Engineer: The target is a DUF2218 domain-containing protein from Moraxella: MPKTTIQTNQAARIAKRLTNHFKHKVTVTKTDMGYFVNMAGADVTFTPTDNELHIEYVRNESTDSPERPYDEERLRFVITDHLDRMAGETFEYHWSE
The starting antibody Fv, numbered sequentially along its heavy (HC) and light (LC) chains: VH: QVQLQESGAEVMKPGASVKISCKATGYSITESYMEWMKQRPGGGLEYIGEIHLGFFIAYYNEKFKGKATFTADTSSNTAYMQLSSLTSEDSAVYYCARHTVSSHYWGQGTTLTVSS VL: DIELTQSPATLSVTPGDSVSLSCRASQSVSSFLHWYQQKSHEPPRLLIKYATRLQSGIPSRFSGSGSGTDFTLSINSVETEDFGMYFCGQSEYEPHTFGGGTKLEIK

Modelled complex:
Amino acid sequence: MPKTTIQTNQAARIAKRLTNHFKHKVTVTKTDMGYFVNMAGADVTFTPTDNELHIEYVRNESTDSPERPYDEERLRFVITDHLDRMAGETFEYHWSE
Amino acid sequence: QVQLQESGAEVMKPGASVKISCKATGYSITESYMEWMKQRPGGGLEYIGEIHLGFFIAYYNEKFKGKATFTADTSSNTAYMQLSSLTSEDSAVYYCARHTVSSHYWGQGTTLTVSS
Amino acid sequence: DIELTQSPATLSVTPGDSVSLSCRASQSVSSFLHWYQQKSHEPPRLLIKYATRLQSGIPSRFSGSGSGTDFTLSINSVETEDFGMYFCGQSEYEPHTFGGGTKLEIK
Repeated sequence: MPKTTIQTNQAARIAKRLTNHFKHKVTVTKTDMGYFVNMAGADVTFTPTDNELHIEYVRNESTDSPERPYDEERLRFVITDHLDRMAGETFEYHWSE
Repeated sequence: QVQLQESGAEVMKPGASVKISCKATGYSITESYMEWMKQRPGGGLEYIGEIHLGFFIAYYNEKFKGKATFTADTSSNTAYMQLSSLTSEDSAVYYCARHTVSSHYWGQGTTLTVSS
Repeated sequence: DIELTQSPATLSVTPGDSVSLSCRASQSVSSFLHWYQQKSHEPPRLLIKYATRLQSGIPSRFSGSGSGTDFTLSINSVETEDFGMYFCGQSEYEPHTFGGGTKLEIK
């Protein structure tokens, strides 16, 4: 399951801002630990803690977009671009499996 | 060099629709949000909304819901905004803009005049 | 919607003067406040991003300060090319909003 972690003391605020932007196009579910987002082709989980925001995703072919083939690198870029914008800073991302 | 080139000035009649284009060079429009702004005579700026053209996540200011529609043609690297049911209150200069953490570019503006 | 109040509405100065322009938000926008310059018949140009970050290509005589609700754009030793309109804009909350502007003009 691909995942990345960013260091921030604003993790909850960033996650809330990010999911508020997503709710206009995709399903966003508030969980006990954060947010679950059904993106086209992948399900993404955002888990804020006091000093970190944890992001992970899993492939979901049932939500593929007919207009755009699934592209994992584009998905990662869209996630990180949105995170940077919601945080107002550029993070360095390291994805692990 | 990032540049945003908007379509030329338009003179339209009330009730018509217009489609303003914003062609990007120097980057792919699918990489970030494209924002759209309105500036009426007197200088006031209003945010119409924005769209992430890589994922098609759009936000419209409530004032412009039903008025403005964002689209794109990724093969020509061009974003569009359509304004419908034009009135004289739509007469303004319209800007597209690219906002990221590290960069910020505005198009040159498209002047729209709506008159009978 | 977040209201941004800019003051003064007009600021008349002589080249070489140092000036400060104010932008106050109706509620906290954290550091998500940006400053733009607009000259006649031109699009706005970003000067300061995220309250304090000088945009590439902008002269170092421009600086920004503040966070939350009170923000300042400072111009150290105004040059003739600096005359025009200055706007603040916030991106913390949707819809993004702009101040009414400050006109910087030659005395």

Analyst: All structures and binding outcomes here are computed predictions, not measurements.

Engineer: Any binding benefit from HC E31R, in CDR-H1?

Analyst: Yes, a predicted benefit, and it becomes the baseline. Both side chains rest against target F77, so the contacts don't explain the gain.

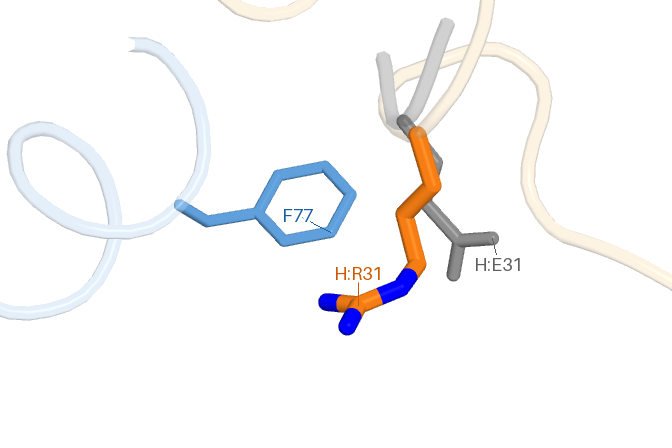
HC E31R beside target F77, with the old side chain gray, the new one orange and target residues blue. Dashes in these pictures mark polar contacts in a single prediction; the description keeps to bonds found in a majority of the models.

Engineer: What is the net effect of LC E94L, in CDR-L3?

Analyst: A predicted gain, which carries forward. Glutamate hydrogen-bonds to target H21, whereas leucine lies against both H21 and H24, suggesting that these rings suit a nonpolar partner. HC Y33 and E50 also reach target K25, though LC E92 loses its salt bridge to target R13.

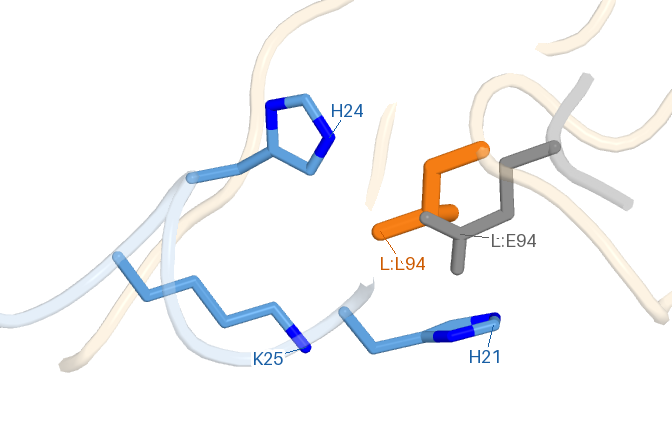
LC E94L with target H21, H24 and K25.

Engineer: How do HC Y33F in CDR-H1 and H52Y in CDR-H2 together affect affinity?

Analyst: Predicted affinity increases, and both stay. HC F33 gives up tyrosine's hydrogen bonds to target K25 and H82 but still leans on R85. HC Y52 extends histidine's contact with target V78 to F77. Broader hydrophobic coverage may help, but neither swap can take sole credit.

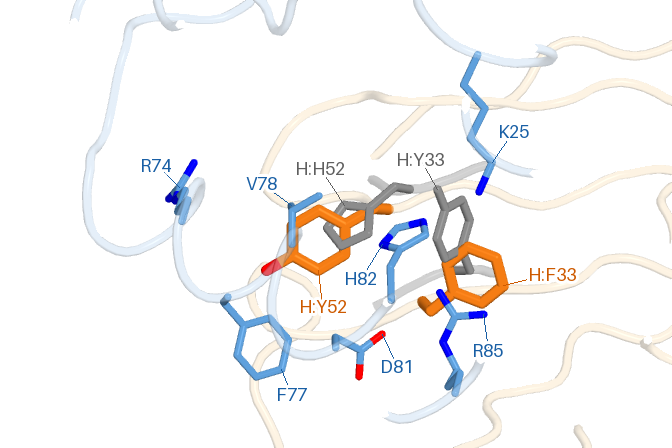
HC Y33F and H52Y with target K25, F77, V78, H82 and R85.

Engineer: Any benefit from HC T30E in CDR-H1 with G54K in CDR-H2?

Analyst: None; predicted binding falls sharply. HC E30 adds a salt bridge to threonine's contact with target R74, but K54 loses glycine's backbone hydrogen bond to that arginine, and the binder shifts. Lysine may fit poorly beside another positive charge, though the swaps aren't separated.

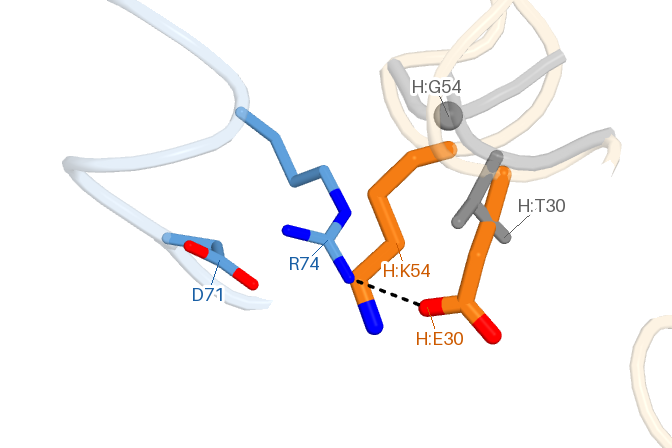
HC T30E and G54K with target D71 and R74.

Engineer: What is the net effect of LC L94F?

Analyst: A predicted loss, so leucine stays. Phenylalanine keeps target H21 but misses H24. The rigid ring probably fits between the histidines less well than a branched chain.

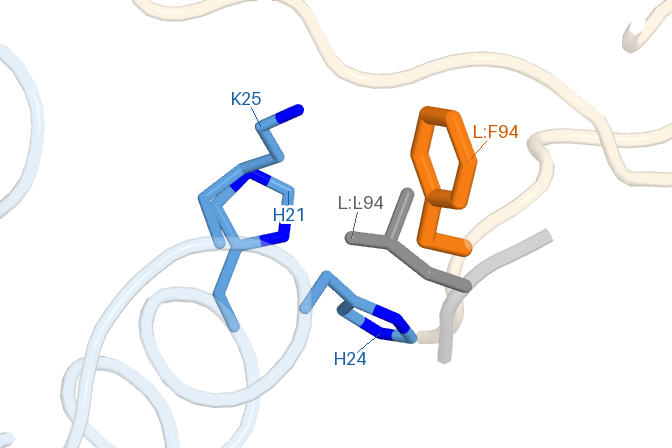
LC L94F with target H21, H24 and K25.

Engineer: What does HC E50G, in CDR-H2, do to affinity?

Analyst: Predicted affinity drops steeply, and no reliable bound arrangement emerges. The baseline glutamate lies against target K25 and forms a salt bridge with it. Glycine can do neither, which likely removes an anchor.

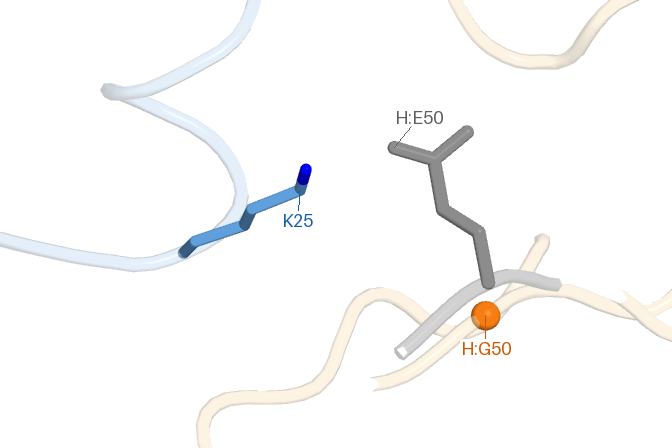
HC E50G laid onto the earlier design's pose, beside target K25.

Engineer: Any benefit from HC F55I with I57A, both in CDR-H2?

Analyst: No, they are a major predicted liability. HC F55 nestles against target M39, A40, R74 and L75, while I57 meets K25 and M39. Neither smaller replacement holds a contact, and the binder moves. This largely hydrophobic patch seems to need bulk.

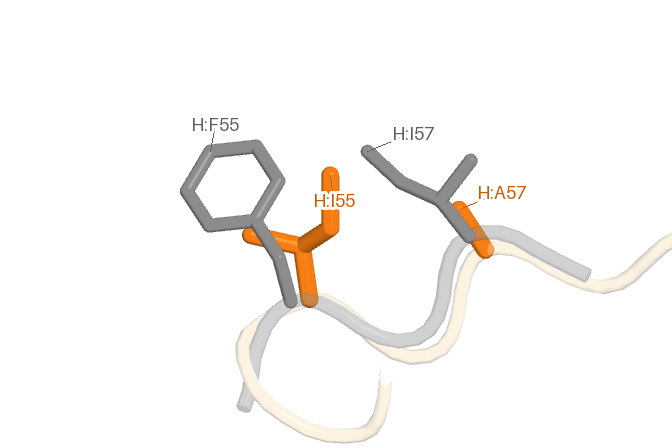
HC F55I and I57A, with the old binder laid onto the new pose and no target residue close enough to draw.

Engineer: What is the net effect of HC F56Y, in the same loop?

Analyst: Essentially none is predicted, so the baseline stands. Either ring lies against target R68, and the variant's added backbone hydrogen bond there brings no evident advantage.

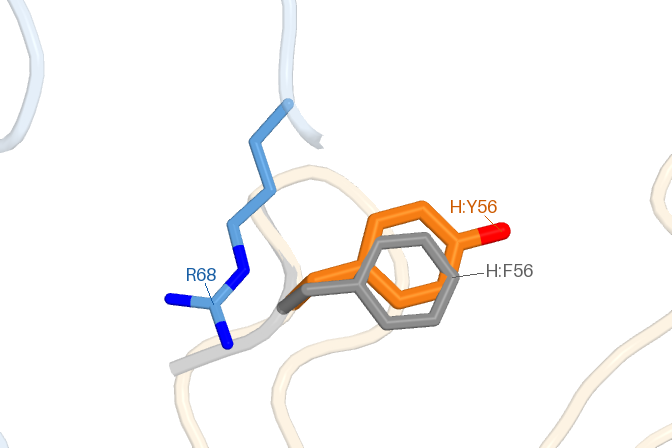
HC F56Y with target R68.

Engineer: How does affinity respond to HC V101L in CDR-H3 with LC S30N in CDR-L1?

Analyst: It is predicted to decrease greatly. Leucine keeps valine's contacts with target G88 and E89 but trades D84 for T90. Asparagine loses serine's hydrogen bond to target R13. Either change could be responsible.

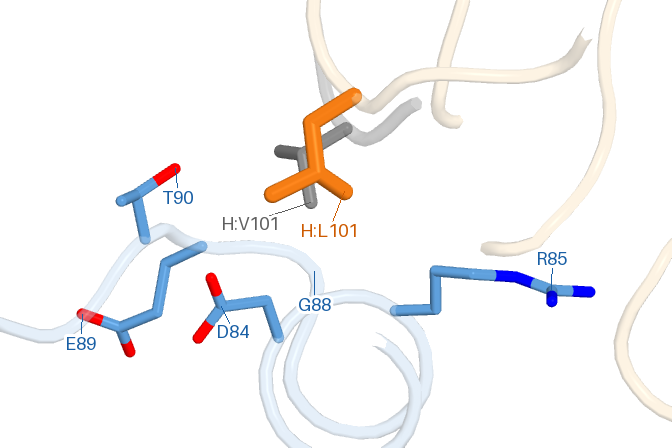
HC V101L with target D84, R85, G88, E89 and T90.

Engineer: Any benefit from HC F55N?

Analyst: None; predicted binding is far weaker, with no dependable docking position. A small polar amide presumably cannot replace the ring against target M39, A40, R74 and L75.

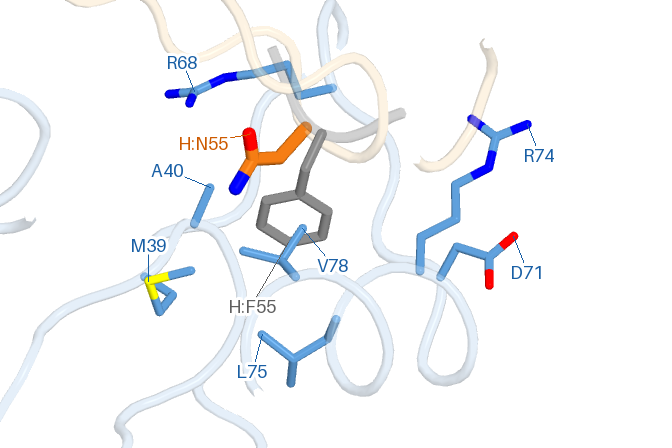
HC F55N laid onto the earlier design's pose, near target M39, A40, R74 and L75.

Engineer: And the net effect of HC F55W?

Analyst: About the same predicted binding, so phenylalanine remains. Tryptophan keeps target M39, R74 and L75, drops A40, and adds packing and a backbone hydrogen bond with R68. The site appears to accept either large aromatic.

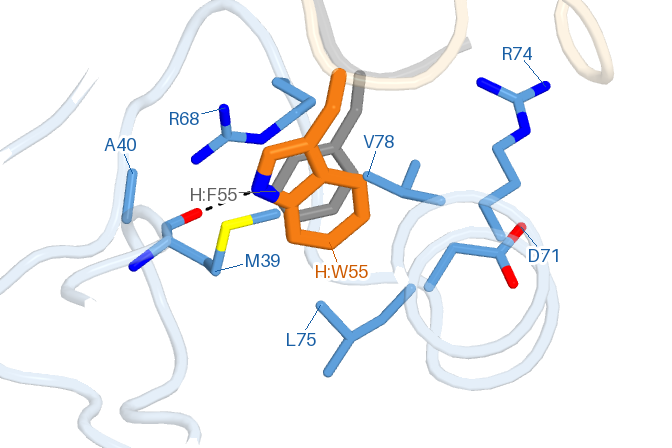
HC F55W with target M39, A40, R68, R74 and L75.

Engineer: What do LC R53T, in CDR-L2, and LC L94H do to affinity?

Analyst: Predicted affinity falls a long way. Threonine loses arginine's hydrogen bond to the target G88 backbone, probably for lack of reach, and histidine only grazes target H21 and H24, where leucine sits snugly. The binder shifts, and the blame can't be divided.

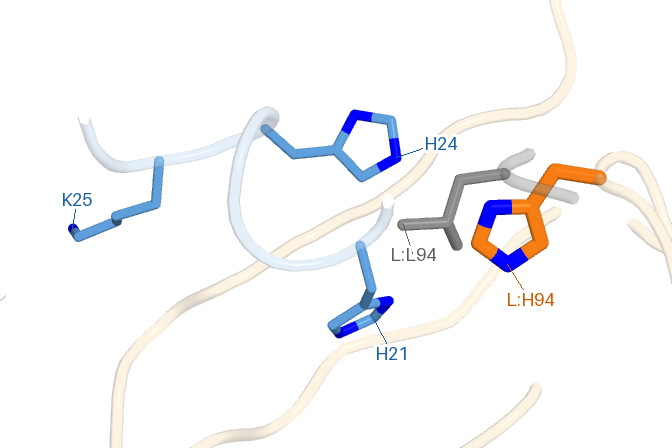
LC L94H with target H21, H24 and K25.

Engineer: Any benefit from HC G54E with F56Q?

Analyst: No, the predicted penalty is large. Glutamate replaces glycine's backbone hydrogen bond to target R74 with a salt bridge and bonds to R68, while glutamine loses most of the ring's contact with R68. Both charges at HC 54 have now fared badly, suggesting that the loop prefers glycine, though each came with another swap.

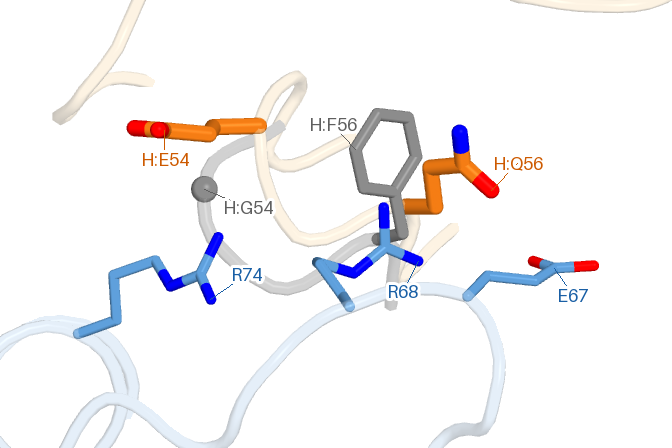
HC G54E and F56Q with target E67, R68 and R74.

Engineer: What is the net effect of HC Y52T?

Analyst: A predicted loss. Threonine keeps target V78 and gains a hydrogen bond to H82, but lets go of F77. HC G54 also loses its bond to target R74. The new polar contact apparently can't make up for the ring.

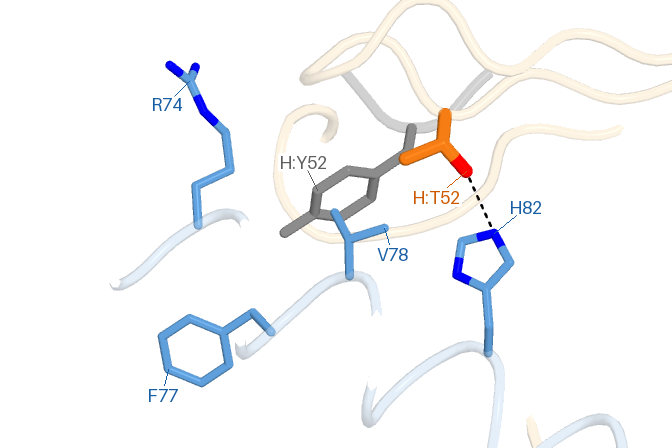
HC Y52T with target R74, F77, V78 and H82.

Engineer: How do HC S102D, in CDR-H3, and LC S30D affect affinity?

Analyst: Predicted affinity increases, making this the baseline. HC D102 hydrogen-bonds to target T90, where serine had no lasting contact. LC D30 turns a hydrogen bond to target R13 into salt bridges with R13 and R17, plausibly a good charge match. HC Y52 also gains bonds to target D81 and the H82 backbone. The credit belongs to the pair.

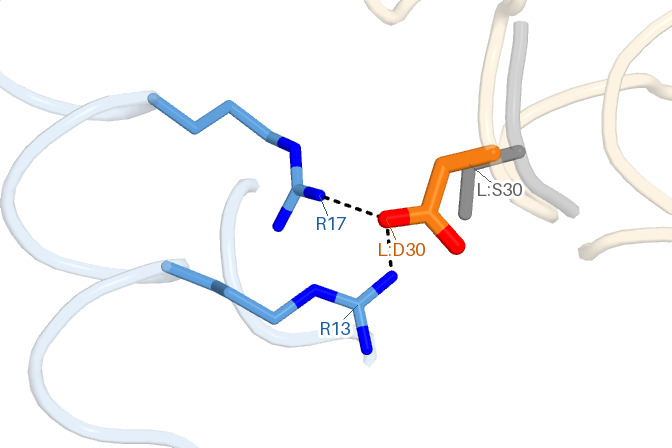
LC S30D with target R13 and R17.

Engineer: Any benefit from HC R31L with Y52N?

Analyst: None; predicted binding weakens. Leucine settles against target R74 and F77, whereas arginine now just brushes E73 and F77. Asparagine, however, hardly reaches target V78, abandoning tyrosine's contacts with F77, D81, H82 and R85. Given Y52T, the missing ring is the likelier cause.

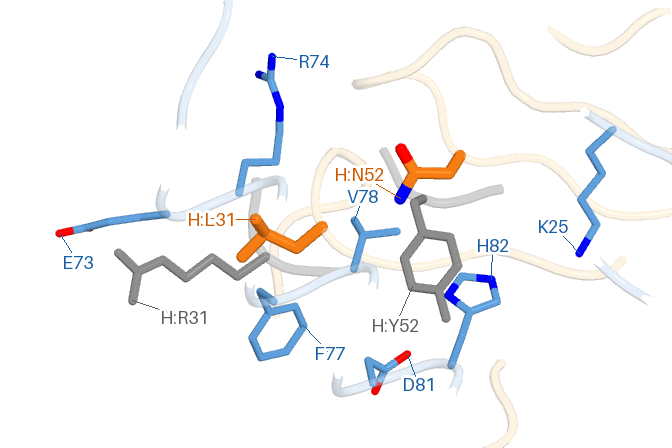
HC R31L and Y52N with target R74, F77, V78, D81 and H82.

Engineer: Which design comes out best overall?

Analyst: The one carrying HC E31R, Y33F, H52Y and S102D with LC S30D and E94L. It is predicted to bind far better than the start, with a confidently modelled interface: VH: QVQLQESGAEVMKPGASVKISCKATGYSITRSFMEWMKQRPGGGLEYIGEIYLGFFIAYYNEKFKGKATFTADTSSNTAYMQLSSLTSEDSAVYYCARHTVDSHYWGQGTTLTVSS VL: DIELTQSPATLSVTPGDSVSLSCRASQSVDSFLHWYQQKSHEPPRLLIKYATRLQSGIPSRFSGSGSGTDFTLSINSVETEDFGMYFCGQSEYLPHTFGGGTKLEIK

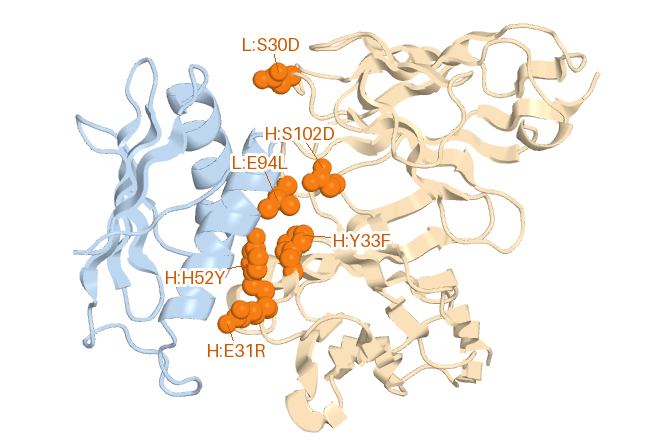
The final complex, with the target pale blue, the binder pale orange and side chains that differ from the start as orange spheres.

Engineer: What does this target want from a binder?

Analyst: The predictions favor an aromatic core in CDR-H2: tyrosine at HC 52 along the target helix from F77 to R85, and phenylalanine or tryptophan at HC 55 against target M39, R74 and L75. Either phenylalanine or tyrosine serves at HC 56, beside target R68. Around that core, they favor glutamate at HC 50 for target K25, leucine at LC 94 for target H21 and H24, and arginine over glutamate at HC 31.

On evidence from paired swaps only, they favor aspartates at LC 30 for target R13 and R17 and at HC 102 for target T90, phenylalanine at HC 33, and keeping HC G54, I57, V101 and LC R53.

They argue against small polar residues at HC 52 or 55, stripping the HC 50 side chain, and rings at LC 94. An added salt bridge or hydrogen bond is no guarantee of better predicted binding, especially when existing packing is lost.